Side-chain substitutions in a minibinder against a phage tail terminator

The target is a phage tail terminator family protein from Cytobacillus.

Target sequence: MITYKDIKLAINSKLINKFNIEVNSNDVKEGFIRPSFFVSLDNIAPSSTVDQVEKSLTVRINYFPTDKDNFSLELLDIQEQLENLFNLKLEVLDRLINIDEVNALTTDGVLEFSFDISFYDGKEEIDYPLMHELDYEKG

Starting minibinder sequence: SFEDMKEYAREFLKRFGINLSDEEIEDLVSENLDEYAEKMGLDRDSNDYDEWLLYDSLMRYLIKYVLRVMRNQ

A model of the two together, with the target as the first chain:
């Protein structure tokens, strides 16, 4: 069973381990810290089929660079590293989840890196034939 | 709570040097709540909101606001 919190924590951990940079800082007393990451979840769709609970969402990672006025090379470097870090699979609680639709965009000196994931998450009990989970391929 | 979200939003924006009036903060938080409820298929008056996800949505909305302010500078 994978929760939305588990997903966000896994992503935060990968970013911290790779970059040792602040992620989603709650320390409002210290002001804004550069560089930093902010991780959010978007387009959350808790069920997309009648037969199974399929969860899908977009992971959004915003990176605020070290220098707010001189960032172009840094953002390209960070983008490349993110592409390598979130390549094809995301590990969450010993599961590997497919990563799709990787996108990167720099807007006003901030990198917006995003990708989609989808996975089947367990209900407490299986009430229908989940053996089709391995054979559930649409498109 | 709504008041907790307003405080979160005010402190978030302060970290970026953005100080909004209480009314402006309230408008931002309300806008995010309305959008979240619509996307999640919830009644706007529902108590079924996942508070953790709602704060995640608010942070994303606030980042979009920060980017808009930065663009106008």
């Amino acid at each position: 069973m994978i929760t939305y919190k588990d997903i966000k924590l896994a992503i935060n951990s990968k970013l911290i381990n790779k970059f040792n940079i602040e992620v989603n800082s709650n320390d409002v007393k210290e002001g804004f810290i550069r560089p930093s990451f902010f991780v959010s979840l978007d387009n959350i769709a808790p069920s997309s089929t009648v037969d199974q609970v399929e969860k899908s969402l977009t992971v959004r990672i915003n990176y605020f660079p070290t220098d707010k006025d001189n960032f172009s090379l840094e953002l390209l470097d960070i983008q490349e590293q993110l592409e390598n870090l979130f390549n094809l699979k995301l590990e969450v609680l010993d599961r590997l989840i497919n990563i799709d639709e990787v996108n990167a965009l720099t807007t006003d000196g901030v990198l917006e890196f995003s990708f989609d994931i989808s996975f089947y998450d367990g209900k407490e009990e299986i009430d229908y034939p989940l053996m089709h989970e391995l054979d559930y391929e649409k498109g | 709570s709504f008041e907790d979200m307003k405080e979160y939003a005010r402190e978030f924006l302060k970290r970026f040097g953005i100080n909004l009036s209480d009314e402006e903060i309230e408008d931002l938080v309300s806008e995010n709540l309305d959008e979240y409820a619509e996307k999640m298929g919830l009644d706007r008056d529902s108590n079924d909101y996942d508070e953790w996800l709602l704060y995640d949505s608010l942070m994303r909305y606030l980042i979009k606001y920060v980017l808009r302010v930065m663009r106008n500078q």

All structures here are computed rather than measured, so every effect on binding is a prediction.

The first candidate combines R15E and F16M and is predicted to bind worse than the starting design. In the original first helix, R15 hydrogen-bonds to the backbone of target S25, while F16 nestles against target F32, F38 and F64. The variant cannot be placed reliably on the target. Reversing a charge and removing an aromatic ring could each contribute, and the starting design remains the current lead.

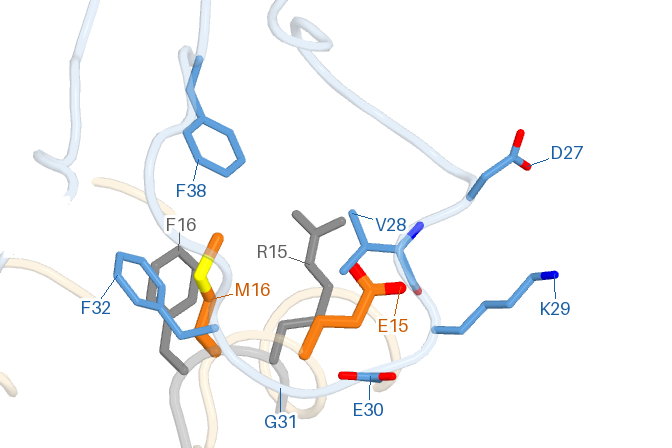
R15E and F16M near target V28, G31, F32 and F38, with old side chains in gray, new ones in orange and target residues in blue. Dashes in these pictures mark polar contacts in a single prediction; the description keeps to bonds found in a majority of the models.

For R15E with M70Y, the predicted call is worse. E15 forms a salt bridge with target R34 but lacks the arginine's hydrogen bond to the target backbone. In the third helix, Y70 touches target D108, where methionine touched target V110. The binder shifts, pulling F12 and F16 off target F38 and parting K39 from target D42. The new contacts apparently do not repay these losses.

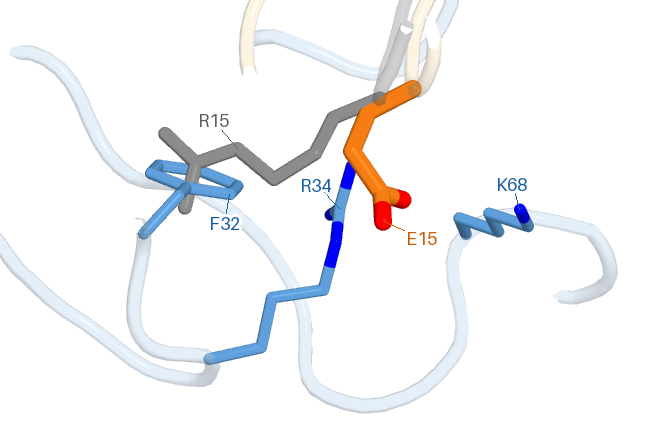
R15E near target F32 and R34, with the earlier binder superimposed on the new pose.

The combination of M40Q, R60Q and L67K is predicted to enhance affinity. Q40, in the second helix, gives up the methionine's contact with target I44. In the third helix, Q60 trades a salt bridge with target D42 for a hydrogen bond to target S40 and lies against the target's own R60, where a neutral amide may sit more comfortably than another positive charge. K67 keeps the leucine's contact with target V110, reaches target D108 and hydrogen-bonds to target T107. Credit cannot be divided among the substitutions, and all three enter the current lead.

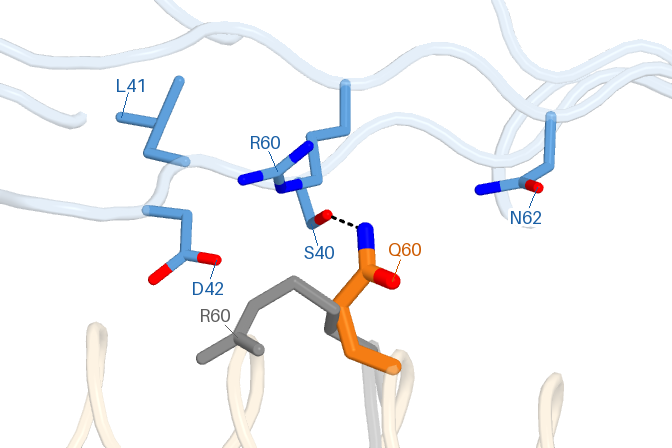
R60Q in the binder, beside target S40, D42, R60 and N62.

The expected consequence of F16L with W52R is greatly weakened binding. In the current lead, F16 covers target I33, F38 and F64, and W52 in the third helix rests on target K5 and K8. No dependable arrangement emerges for the variant. Leucine may cover the hydrophobic patch less fully, and arginine would bring positive charge close to the target's lysines.

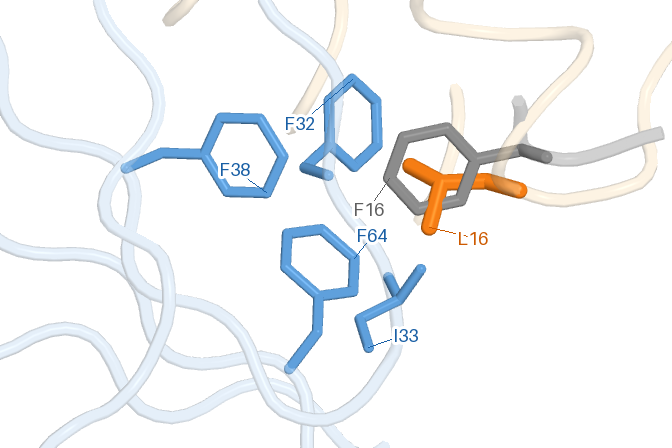
F16L among target F32, I33, F38 and F64.

Relative to the current lead, M59Q with K67I and M70E is predicted to be far worse. Q59 still touches target F38 and hydrogen-bonds to target S40 and the backbone of target V39. I67 retains the lysine's packing but cannot hydrogen-bond to target T107. E70 exchanges contact with target F64 for a salt bridge to target R34, and the binder moves. Added polar contacts do not guarantee a gain, perhaps because burying polar groups in place of methionine costs them their bonds to water.

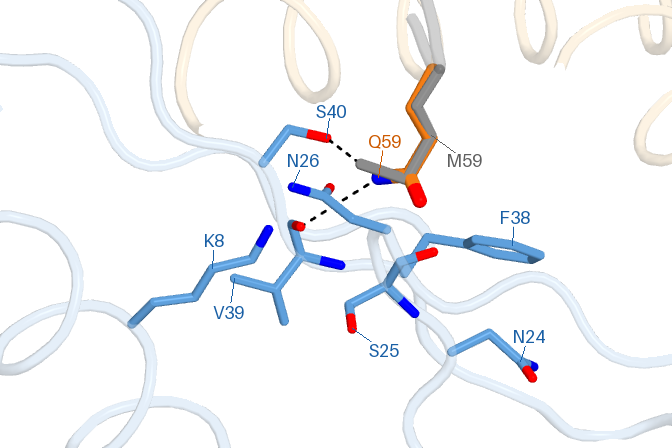
M59Q near target N24, F38, V39 and S40.

On F12I with D56E, the computed verdict is far worse. F12, in the first helix, ordinarily leans on target F38. D56, in the third, makes a salt bridge with target K8 and a hydrogen bond to the backbone of target L41. The variant's position is uncertain, but isoleucine lacks the aromatic ring, and glutamate, though equally charged, may be too long to serve both of the aspartate's partners.

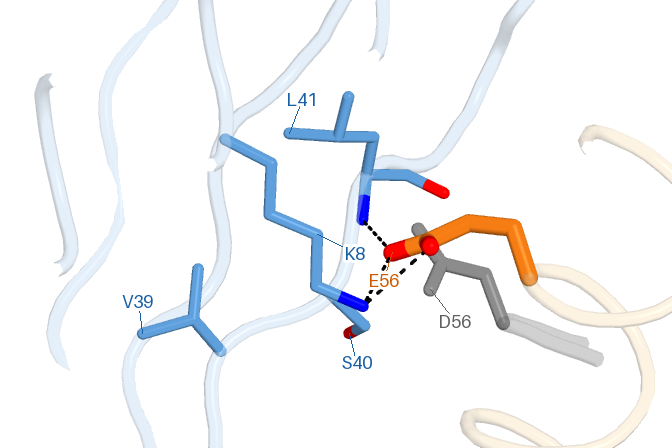
D56E beside target K8, V39, S40 and L41.

Together, F12V, F16L and K39E are predicted to reduce affinity sharply. The first two shrink the side chains that meet target F38. The third, in the second helix, puts a negative charge where lysine pairs with target D42 and hydrogen-bonds to target N43. With no trustworthy model of the complex, poorer packing and charge repulsion both remain plausible causes.

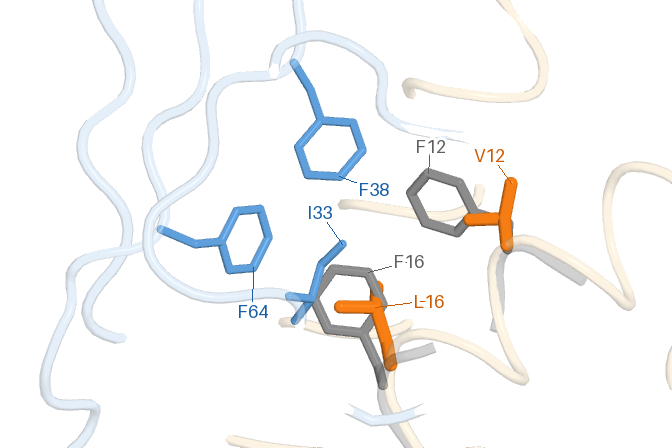
F16L and F12V near target I33, F38 and F64, with the variant overlaid on the earlier design's pose.

Introducing K67R and R71E is expected to weaken binding greatly. Near the end of the third helix, K67 hydrogen-bonds to target T107 and R71 forms a salt bridge with target D108. The variant finds no convincing placement. Glutamate facing that aspartate is a natural suspect, although the broader tip of arginine at position 67 may also fit poorly.

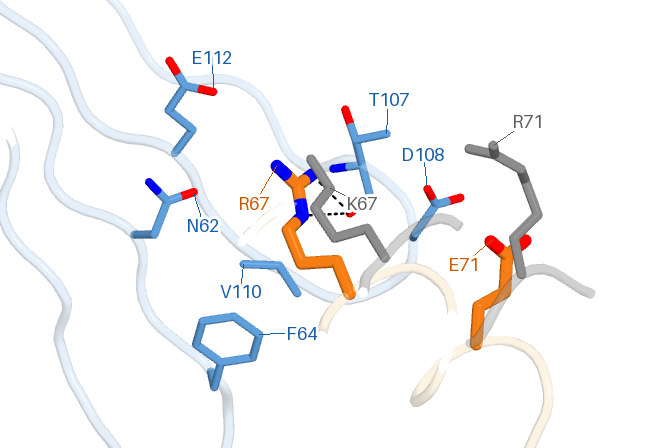
K67R and R71E near target T107, D108, V110 and E112.

Against the current lead, the K39Y, D56I and M59Y candidate comes out far worse in the prediction. It removes the charges that pair with target D42 and K8, and puts a rigid ring where flexible M59 fits against target N24, F38 and S40. How it would dock is unresolved. Isoleucine's side chain also cannot replace the hydrogen bond from D56 to the target backbone.

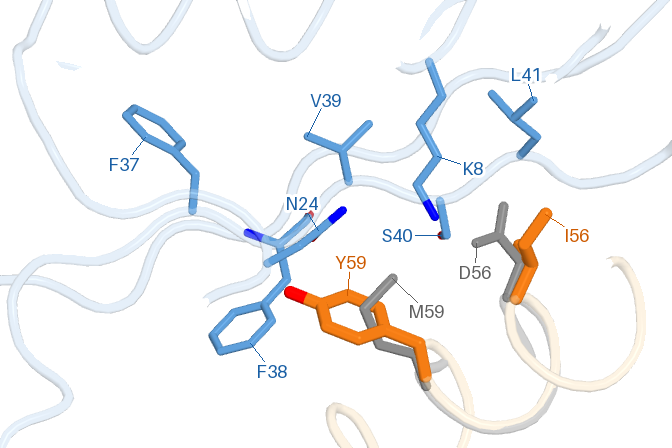
M59Y and D56I near target K8, F38, S40 and L41, with the variant overlaid on the earlier design's pose.

For F12M, L53F and M70I, the predicted call is far worse. The original residues touch target F38, target Y4 and I44, and target F64, respectively. The variant yields no reliable complex, so contacts cannot explain the result. Every replacement is hydrophobic, which suggests that shape matters at one or more of these sites.

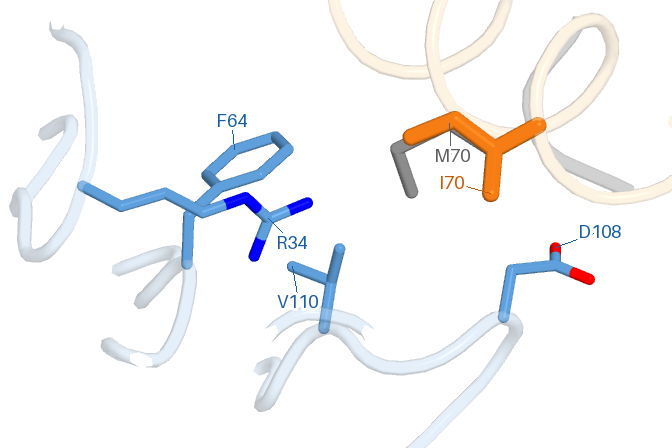
M70I near target R34, F64, D108 and V110, with the variant overlaid on the earlier design's pose.

Pairing R15M with W52G is predicted to enhance affinity. M15 gives up the arginine's hydrogen bond to the backbone of target S25, but lies along target V28, K29 and G31 and forms a backbone-to-backbone hydrogen bond with target F32. G52 loses the tryptophan's packing on target K5 and K8, while its backbone hydrogen-bonds to target N26. Nearby, binder D50 reaches target Y4 and binder L53 reaches target L41. Removing the large ring may let this end settle more closely, though the two effects are not separated. Both substitutions join the current lead.

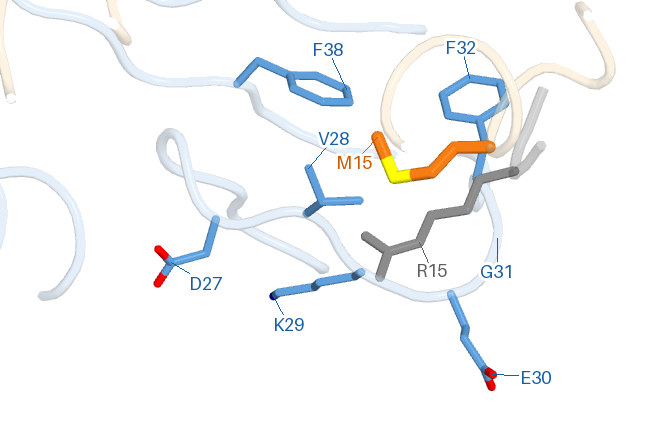
R15M along target V28, K29, G31 and F32.

The modeled consequence of E11Q, L53Y and D56N is much weaker binding. In the current lead, E11 touches target V28, L53 fits against target Y4 and L41, and D56 engages target K8, N26 and the L41 backbone. The variant has no well-defined pose. Asparagine keeps roughly the shape of aspartate but forfeits the salt bridge, and tyrosine may crowd the leucine's site.

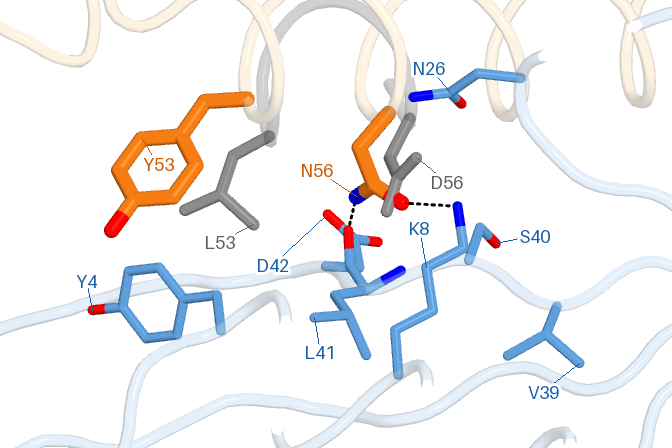
D56N and L53Y near target Y4, K8, N26 and L41.

Compared with the current lead, F12I with Y55L is predicted to be far worse. F12 rests on target F38, and Y55, in the third helix, on target N26. Neither replacement maintains contact with the target, so these smaller aliphatic side chains seem unable to span the gaps that the rings fill.

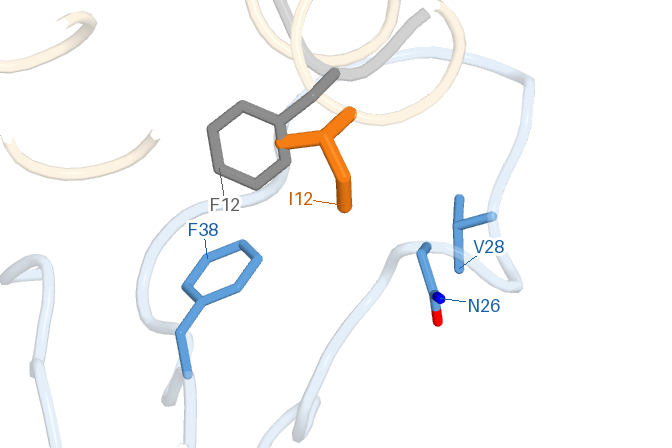
F12I near target N26, V28 and F38.

On M15R with G52I, the computed verdict is better. The restored R15 regains its hydrogen bond to the backbone of target S25, touches target V28 and I33, and forms a salt bridge with target E22. I52 replaces glycine's backbone hydrogen bond with packing on target Y4 and K5, and should also suit a helix better. This candidate becomes the current lead. It differs only by W52I from the earlier lead carrying R15 and W52, so the predictions favor isoleucine over tryptophan here.

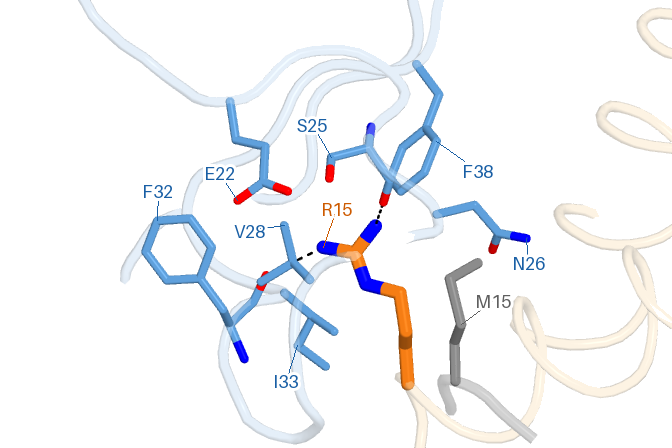
M15R near target E22, S25, V28 and I33.

The set F12N, F16S and D50E is predicted to reduce affinity greatly. N12 only grazes target V28, G31 and F32. S16 hydrogen-bonds to the backbone of target F32 but abandons the phenylalanine's contacts with target I33, F38 and F64. E50, in a loop, touches target Y4 just as aspartate does. The likeliest cause is that small polar residues leave the target's aromatic patch poorly covered.

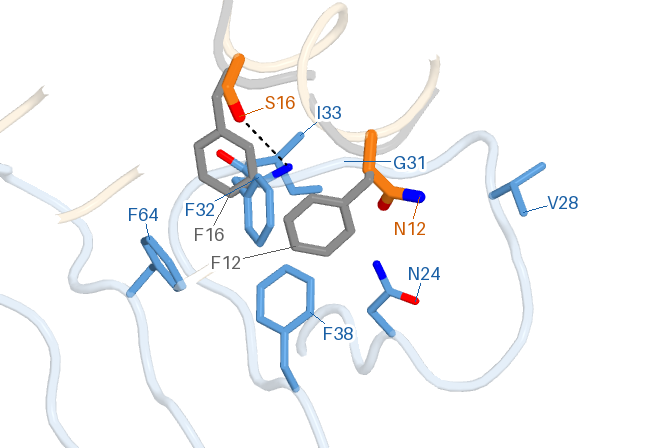
F12N and F16S near target F32, I33, F38 and F64.

The expected consequence of F12W with K39P is weakened binding. W12 preserves the contact with target F38, whereas P39 loses the salt bridge to target D42 and makes no lasting contact of its own. Proline may also distort the second helix, so the decline need not come from the tryptophan.

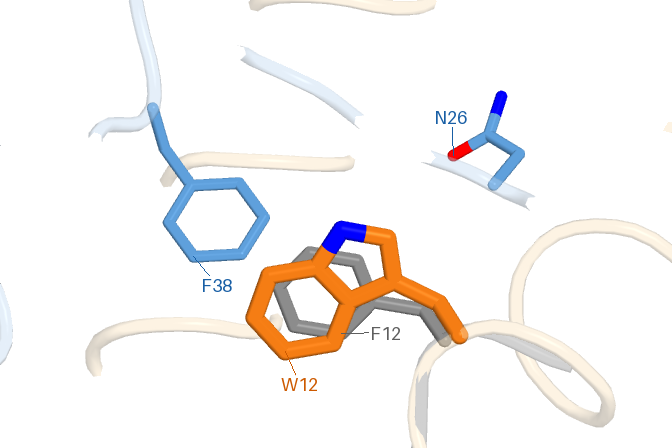
F12W beside target N26 and F38.

The best design overall is the M15R and G52I candidate, whose net substitutions from the start are M40Q, W52I, R60Q and L67K. It is predicted to bind far better than the starting design, with a confidently modeled interface.

Final sequence: SFEDMKEYAREFLKRFGINLSDEEIEDLVSENLDEYAEKQGLDRDSNDYDEILLYDSLMQYLIKYVKRVMRNQ

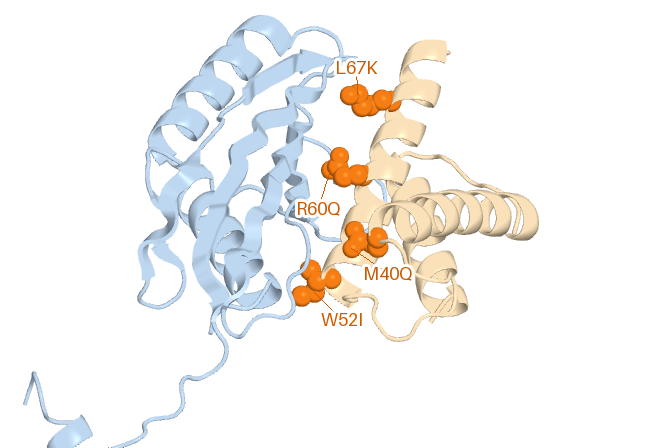
The final complex, with the target in pale blue, the binder in pale orange and side chains that differ from the start as orange spheres.

The predictions favor a binder that covers the target's hydrophobic patch around F38 and F64, using phenylalanines at positions 12 and 16 supported by M59 and I63. Toward target Y4, K5 and L41, they favor the medium-sized aliphatic residues I52 and L53. Polar anchors complete the interface: binder D56 meets target K8 and the L41 backbone, neutral Q60 hydrogen-bonds to target S40 and N62, and K67 reaches target T107. Binder R15, K39 and R71 supply positive charge opposite target E22, D42 and D108, although methionine also appears tolerated at position 15.

The predictions disfavor smaller or polar replacements for the two phenylalanines, larger rings at position 53, any of the tested replacements for D56, and glutamate at positions 15, 39 or 71. Because every candidate combines substitutions, most of these preferences are inferred from recurring patterns and contacts. Across them, a new hydrogen bond or salt bridge does not appear to compensate for uncovering the target's aromatic patch.